Mutating a nanobody against a Carnobacterium helix-turn-helix regulator

The binder covers a patch of helices and connecting loops on a helix-turn-helix transcriptional regulator from Carnobacterium. Leucines give this surface a hydrophobic character, with glutamines, lysines and a short glycine-isoleucine-serine loop alongside them.

Target sequence: MWLQIRKGVGAMNLISKLRKEQGISQKQLGKLLNVGQQCISSWENERTNPTPFQMQQMEELFKVKKEKIFSVIFYGKEREFKSEK

Starting nanobody: QVQLVESGGGSVQAGGSLRLSCAASGRTFSIRFTAWFRQAPGKERENVAVISRSGGSTYYAESVKGRFTISRDNAKNTVYLQMNSLKPEDTAVYYCAAFTTRRRGGKPEPGDLYWGQGTQVTVSS

Backbone model:
């Protein structure tokens, strides 16, 4: 069952996890990505999705494949199901 | 607790190059990311490039990708911004910023954000 993924469990949770692992606040991540803190909060709380360009920025910043983030958000698949964290 | 000093700004003709330096001192071990921002008159300060503490992760704003390169020399605690193929729209004050962390119970938490005083870059047509 992919209910958690369809309800935005995937990339939004991954964004919060990656940010916290780096020890930066939502406001600081916003400064790094040139978006407001509310934009970061909206992504992490599953109210909006990052664009493909913003996912590429996060791939570069966090060393995470954008296909992993993009796949979870837009295709409804849980790639974390079979991959390392 | 972290001090940043930028250098390398100046005036150059369009198509030219400049290399900015950001020397860090103080508690440099706490720096997680070092970034270059720029601010043109009447505009908001924007990030143009980021490099991680290890140097293994870099990020560039779309407007500068392919023209600017961020790098670091850990022995000198210095981060560089090589700016090539400069355009008049690159004219701005460039600021170095250090995104720091602190540890609480072994967990990383956001530290303070430190800024340098800025260095002017002017690109003439």

All structures here, and all gains, losses and ties, are computational estimates rather than measurements. Residues are numbered sequentially along each chain, not by an antibody scheme. Mutations are always in the binder, and each candidate is made from and compared with the current lead, initially the starting nanobody.

1. Phe33 in CDR1 rests against target Gln22, Ile24 and Leu61, and Pro110 in CDR3 lies along the target loop of Gly23, Ile24 and Ser25. Is F33L with P110L any cause for concern? Yes, binding is predicted to worsen greatly. No reliable bound arrangement emerges. Leucine keeps both sites hydrophobic, so shape may matter, but the two mutations cannot be judged separately.

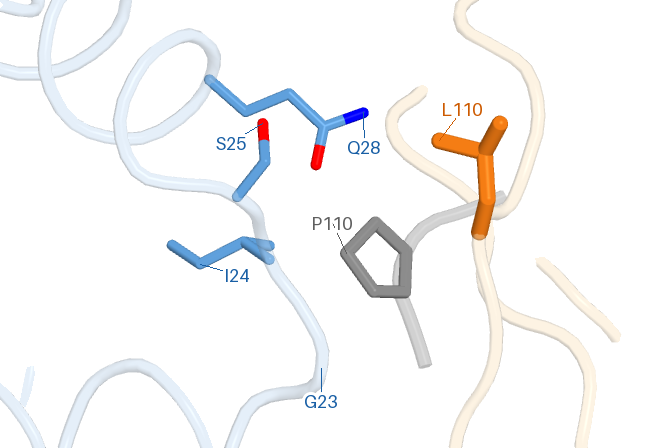
P110L is overlaid on the earlier pose near Gly23, Ile24, Ser25 and Gln28, with the old side chain gray, the new one orange and these target residues blue. Throughout, dashed lines are the polar contacts of just the one model drawn; the text counts only contacts that most of the models share.

2. In CDR3, Glu109 grazes target Gly23, and the Gly111 backbone hydrogen-bonds to target Gln28. Should E109L with G111K bind any differently from the current lead? Yes, it is expected to bind far worse. Its placement is uncertain. Lysine may disfavor a backbone shape that glycine allows, though E109L could also contribute.

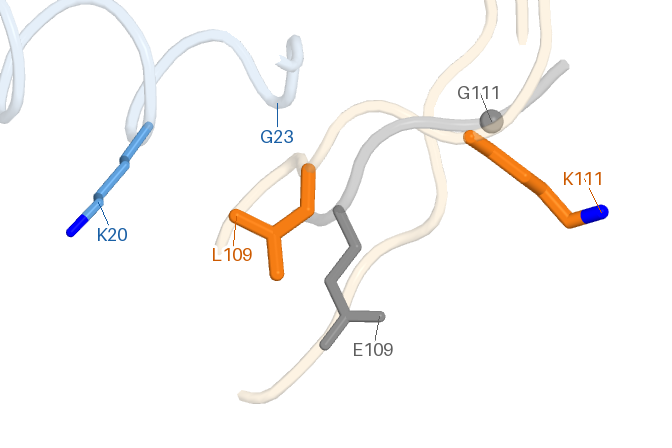
G111K and E109L are overlaid on the earlier pose near target Lys20 and Gly23.

3. Leu113 in CDR3 leans on target Lys31. Is the L113V candidate a weaker or stronger partner? Much weaker, by prediction. The model finds no convincing complex. Valine is shorter and branches closer to the backbone, so it may fail to reach the lysine's hydrocarbon stem.

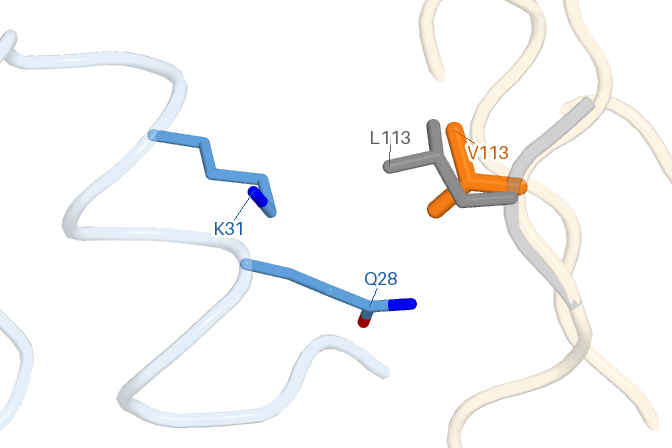
L113V is shown with target Gln28 and Lys31.

4. Would P110N, replacing the proline that covers target Gly23, Ile24 and Ser25, make the binder better? Probably not; it looks far worse in the model. No dependable pose results. Asparagine is polar and lacks the ring, which plausibly both stiffens CDR3 and fits against the target loop.

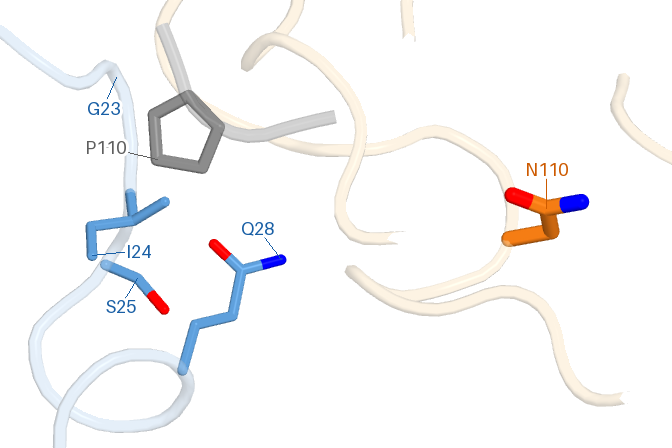
P110N is overlaid on the earlier pose near target Gly23, Ile24, Ser25 and Gln28.

5. Thr100 in CDR3 only brushes target Gly23. Does T100N affect binding? It seems to: predicted binding weakens sharply. The binder can no longer be placed with confidence. So faint a contact does not explain this, and threonine may instead help shape CDR3.

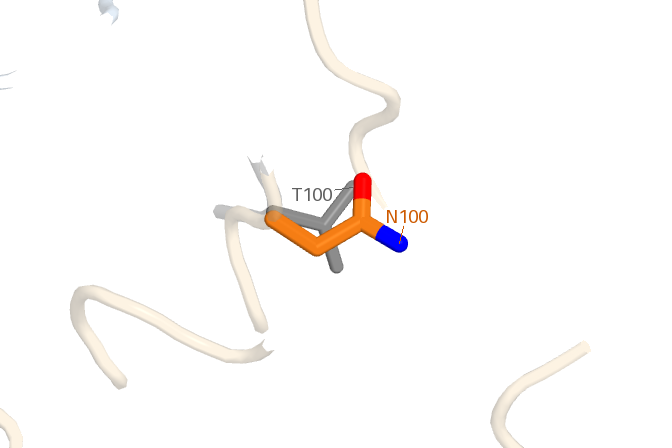
T100N is overlaid on the earlier pose, with no target residue close enough to draw.

6. L113F puts an aromatic ring where leucine meets target Lys31. Is this version a better binder than the current lead? No, it is predicted to be poorer. Phenylalanine still touches Lys31, but binder Gly111 loses its hydrogen bond to target Gln28, and binder Arg32 its packing against target Gln22. With both valine and phenylalanine faring worse, the site seems to prefer leucine's size and shape.

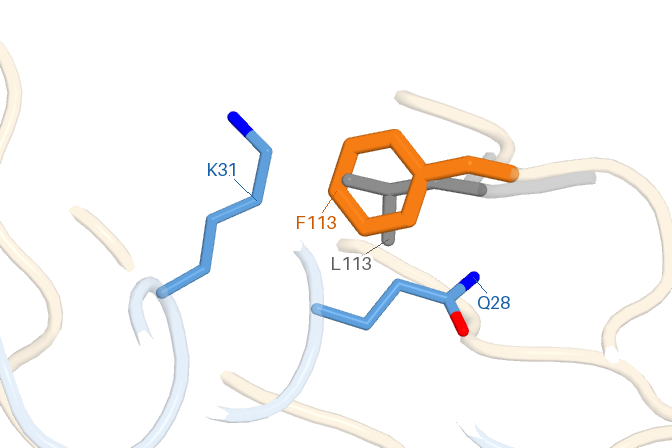
L113F is shown with target Gln28 and Lys31.

7. Tyr59 in CDR2 lies against target Gln57 and hydrogen-bonds to it. Is Y59M any cause for concern? No, it is predicted to enhance binding greatly. Methionine gives up that bond but contacts target Leu32, Leu33 and Leu61 as well as Gln57. The backbone of binder Tyr60 gains a hydrogen bond to Gln57, while binder Arg32 loses its packing against target Gln22. A flexible, nonpolar chain probably settles among the leucines better than a rigid ring. This candidate becomes the current lead.

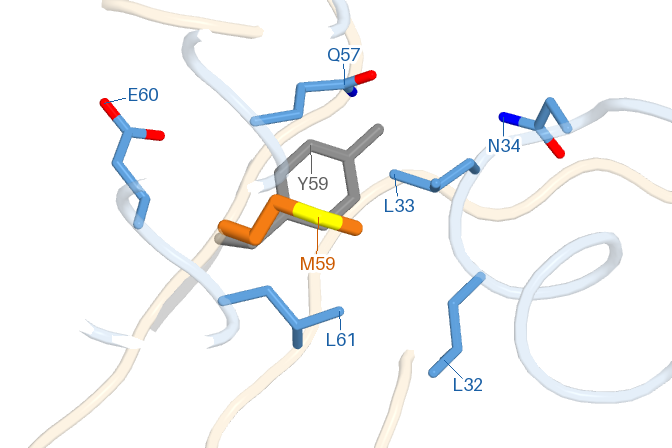
Y59M is shown with target Leu32, Leu33, Gln57 and Leu61.

8. Arg32 in CDR1 now only skims target Gln22, as Glu109 does target Gly23. Should R32G with E109T bind any differently from the current lead? Yes, it is expected to bind better. Gly32 makes no lasting contact, Thr109 still just skims Gly23, and binder Val50 gains contact with target Leu61. Removing two charged, little-used side chains may let the binder seat more closely, but neither mutation can take the credit alone. Both join Y59M in the current lead.

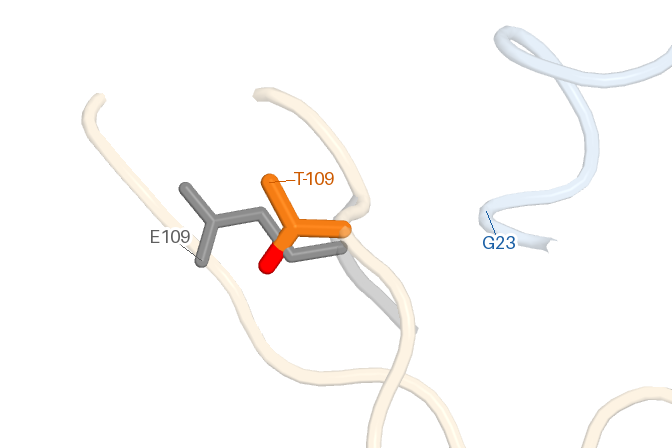
E109T is shown with target Gly23.

9. Thr101 in CDR3 sits against target Gly23. Is the T101V candidate a weaker or stronger partner? Apparently neither, in the prediction. Valine lightly touches target Gln22 and Gly23, and binder Pro108 shifts its contact from Gly23 to target Glu21. The threonine hydroxyl seems dispensable when the branched shape remains. The mutation is not kept.

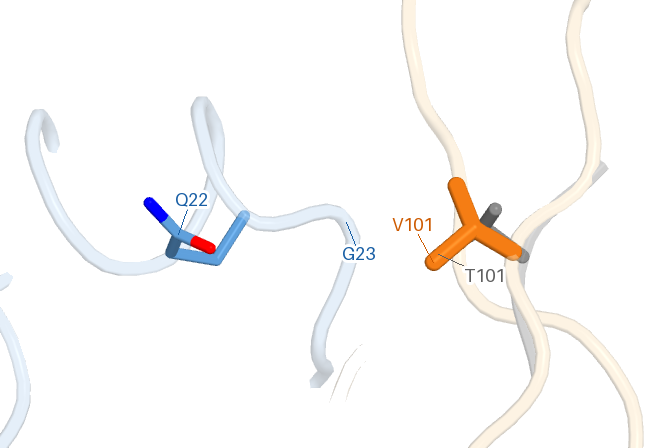
T101V is shown with target Gln22 and Gly23.

10. In CDR2, the Gly56 backbone hydrogen-bonds to target Lys63, and Met59 nestles among target Leu32, Leu33, Gln57 and Leu61. Would G56R with M59S make the binder better? Probably not; it looks worse in the model. Arg56 keeps the backbone bond, whereas Ser59 only brushes target Gln57, Glu60 and Leu61. Lost hydrophobic packing is a likely cause, although arginine's positive charge near Lys63 may also count.

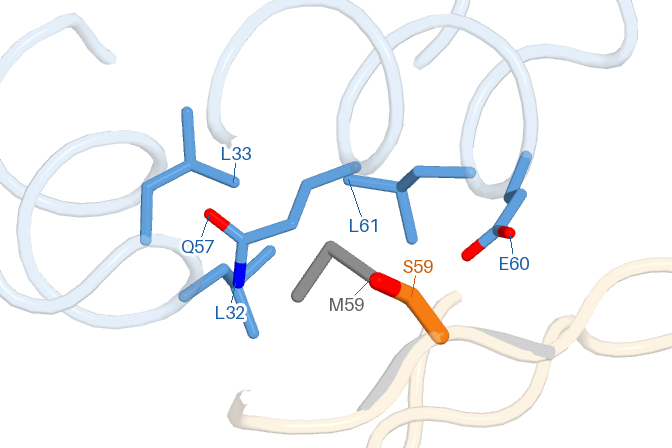
M59S is shown with target Leu32, Leu33, Gln57, Glu60 and Leu61.

11. Phe99 in CDR3 presses against target Gln28, Lys31 and Leu32. Does F99D affect binding? It seems to: predicted binding weakens drastically. No trustworthy pose remains. Aspartate could in principle pair with the lysine, but losing the broad ring and placing a charge beside leucine probably cost more.

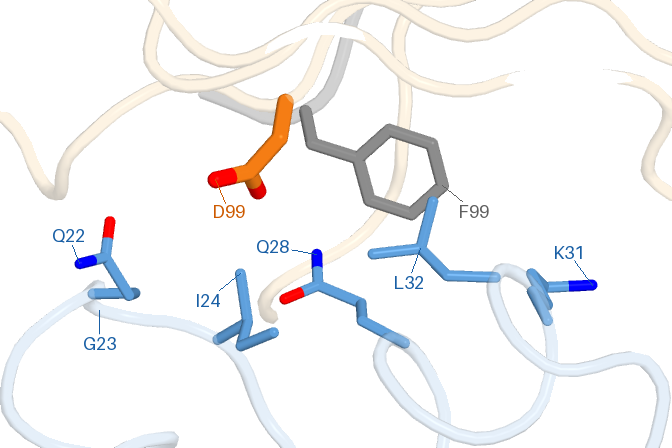
F99D is overlaid on the earlier pose near target Gln28, Lys31 and Leu32.

12. In the current lead, Phe33 spans target Gln22, Ile24, Leu32 and Leu61, while Gly56 bonds through its backbone to target Lys63. Is the version with F33I and G56N a better binder? No, it is predicted to be far poorer. Its position on the target is unresolved. Isoleucine may not bridge these residues as a flat ring does, but its effect is not separated from that of G56N.

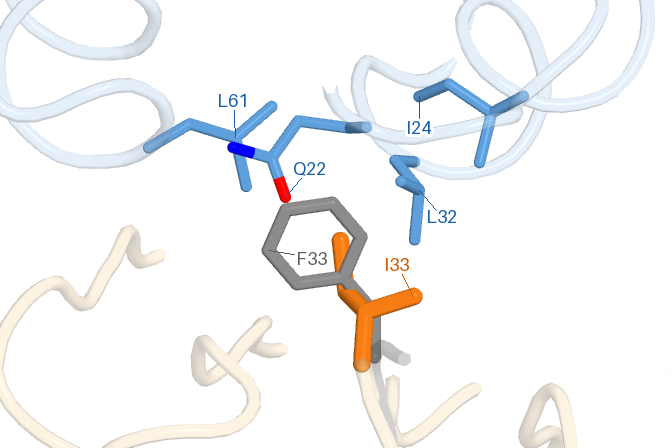
F33I is overlaid on the earlier pose near target Gln22, Ile24, Leu32 and Leu61.

13. Ser57 in CDR2 hydrogen-bonds to the backbone of target Glu60 and Leu61 and touches Lys63, while Pro108 in CDR3 rests on target Gly23. Is S57F with P108K any cause for concern? Yes, binding is predicted to worsen greatly. Phe57 retains only the Lys63 contact, and Lys108 merely skims target Lys20 through Gly23. Binder Val50 and Met59 both lose their packing against Leu61. A bulky ring unable to make serine's bonds may push CDR2 away, though losing the proline could matter too.

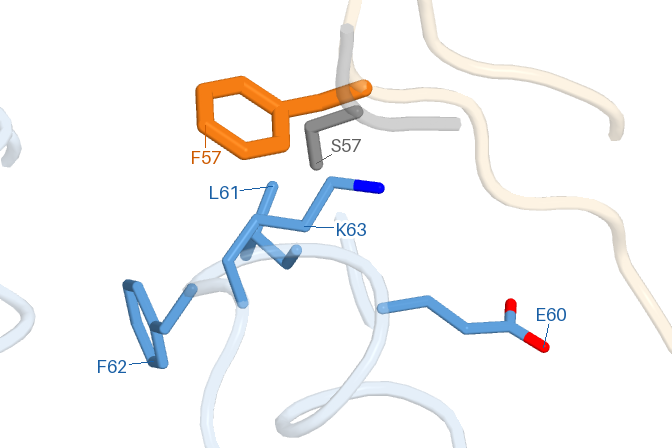
S57F is shown with target Glu60, Leu61, Phe62 and Lys63.

14. Val50 in CDR2 meets target Leu32 and Leu61, and Pro110 covers target Gly23 through Ser25. Should V50W with P110I bind any differently from the current lead? Yes, it is expected to bind far worse. The model cannot settle on a complex. Tryptophan may crowd the leucines, or removing the proline may be enough by itself.

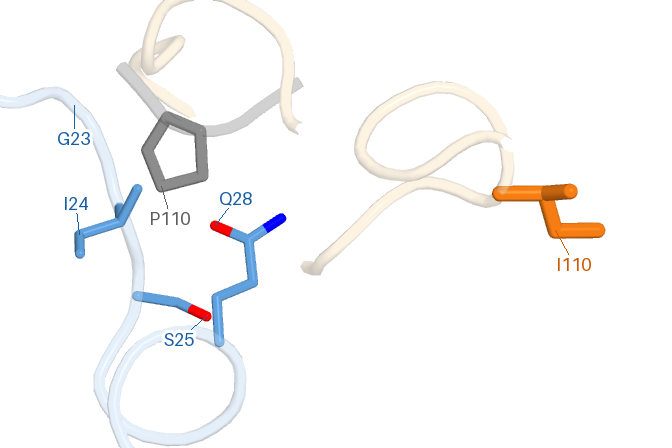
P110I is overlaid on the earlier pose near target Gly23, Ile24, Ser25 and Gln28.

15. Phe33 contacts target Gln22, Ile24, Leu32 and Leu61, and Ser57 bonds to the target backbone at Glu60 and Leu61. Is the candidate with F33T and S57L a weaker or stronger partner? Much weaker, by prediction. No credible binding arrangement appears. Threonine offers less nonpolar surface and leucine's side chain cannot hydrogen-bond, so either or both could be responsible.

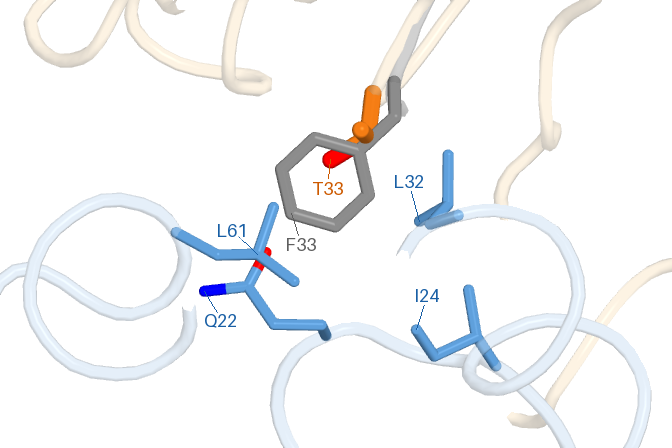
F33T is shown with target Gln22, Ile24, Leu32 and Leu61.

16. Pro108 meets target Gly23, and Pro110 follows the same loop through Ser25. Would P108Y with P110E make the binder better? Probably not; it looks far worse in the model. Tyr108 only grazes target Lys20, Glu21 and Gly23. Glu110 touches and hydrogen-bonds to Ser25 but leaves Gly23 and Ile24. The new bond apparently cannot replace the fit and stiffness of the prolines.

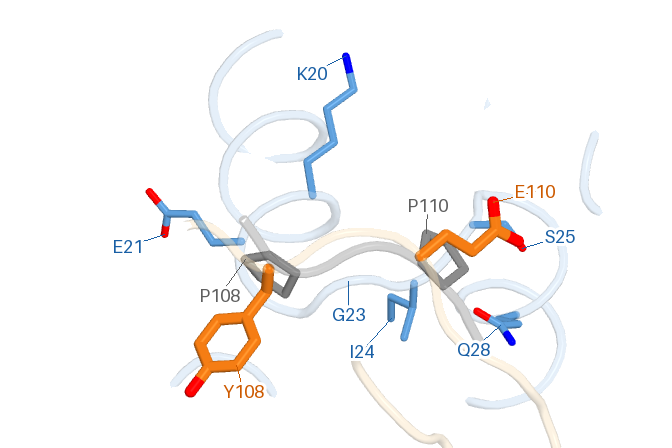
P110E and P108Y are shown with target Lys20, Glu21, Gly23, Ile24 and Ser25.

17. P110S changes only the proline lying over target Gly23, Ile24 and Ser25. Does it affect binding? It seems to: predicted binding weakens greatly. Ser110 keeps the Ile24 contact and forms a hydrogen bond between its own backbone and that of Gly23, but packs against less of the loop. Together with P110N, this suggests that the proline ring itself is what the site favors.

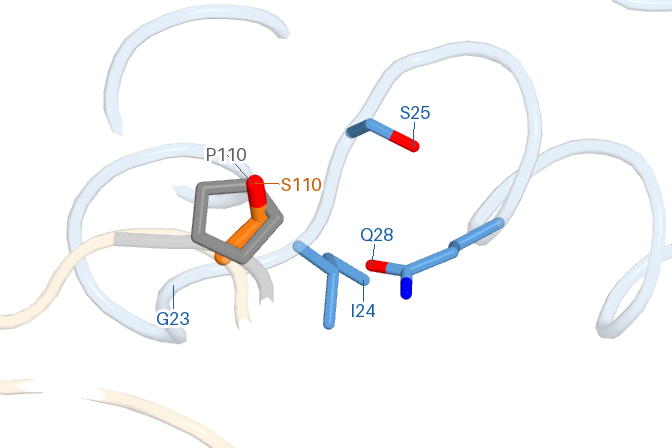
P110S is shown with target Gly23, Ile24, Ser25 and Gln28.

18. Phe33 and Met59 share target Leu32 and Leu61, with the former also reaching Gln22 and Ile24, and the latter Leu33 and Gln57. Is the version with F33Y and M59Y a better binder? No, it is predicted to be far poorer. Tyr33 hydrogen-bonds to Gln22 and Tyr59 to Gln57, but neither packs against Leu32 or Leu33, and binder Pro108 loses its packing against target Gly23. Undoing Y59M probably explains much of the drop, leaving the effect of F33Y uncertain.

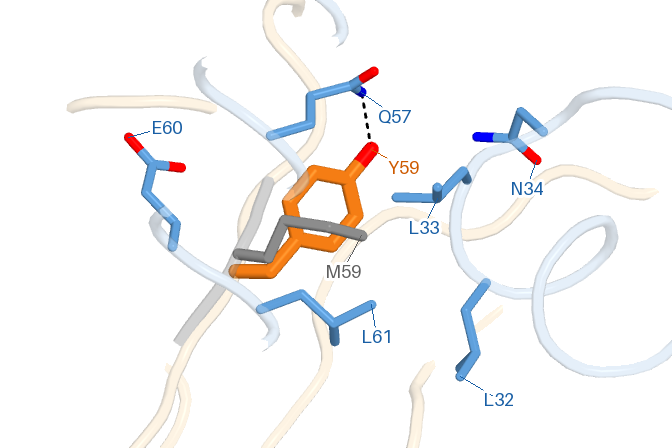
M59Y is shown with target Leu32, Leu33, Gln57 and Leu61.

19. Ser57 bonds to the backbone of target Glu60 and Leu61 and lies against Lys63. Is S57N any cause for concern? No, it seems to leave predicted binding about the same. Asparagine loses the Glu60 bond, keeps the one to Leu61, and rests against Leu61 and Lys63. Another small polar side chain can apparently serve here. The current lead stays as it is.

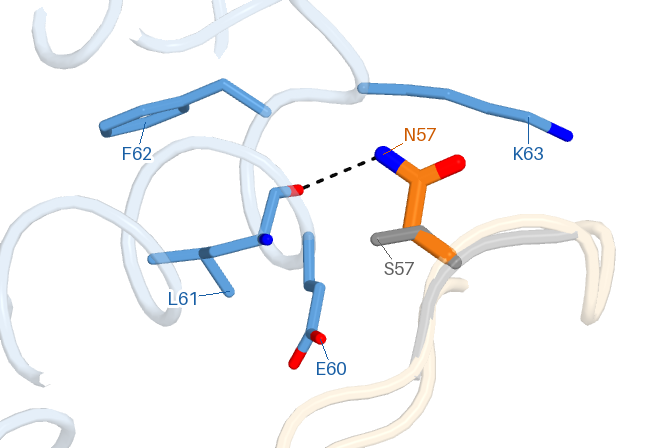
S57N is shown with target Glu60, Leu61, Phe62 and Lys63.

The best design overall is candidate 8, which carries R32G, Y59M and E109T. Its interface is modelled with confidence, and it is predicted to bind far better than the starting nanobody.

Final sequence: QVQLVESGGGSVQAGGSLRLSCAASGRTFSIGFTAWFRQAPGKERENVAVISRSGGSTMYAESVKGRFTISRDNAKNTVYLQMNSLKPEDTAVYYCAAFTTRRRGGKPTPGDLYWGQGTQVTVSS

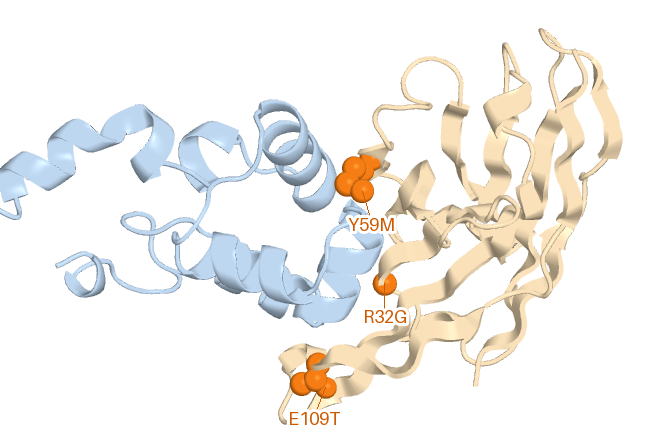
The final complex shows the target in pale blue and the binder in pale orange, with side chains that differ from the start as orange spheres.

The predictions favor a binder that covers the target's leucines with well-fitted nonpolar side chains. The clearest case is binder Met59, which reaches target Leu32, Leu33 and Leu61. Binder Phe99, Phe33 and Val50 share this patch, though the last two are changed only in paired mutations. Nearby, binder position 57 suits a small hydrogen-bonding residue, serine or asparagine. In CDR3, the predictions favor Pro110 over the target loop, Leu113 against target Lys31, and Thr100 despite its faint contact, while position 101 accepts threonine or valine. Support for binder Pro108, Gly111, Gly32 and Thr109 comes only from pairs, and the framework contacts at Phe37, Asn47, Tyr60, Glu62 and Lys65 remain untested.

The changes to avoid in the binder, on these predictions, are replacing Pro110, resizing Leu113, putting aspartate at 99 or asparagine at 100, and probably placing a bulky hydrophobic residue at 57. Candidates that gain a hydrogen bond while giving up close packing tend to fare worse on this surface.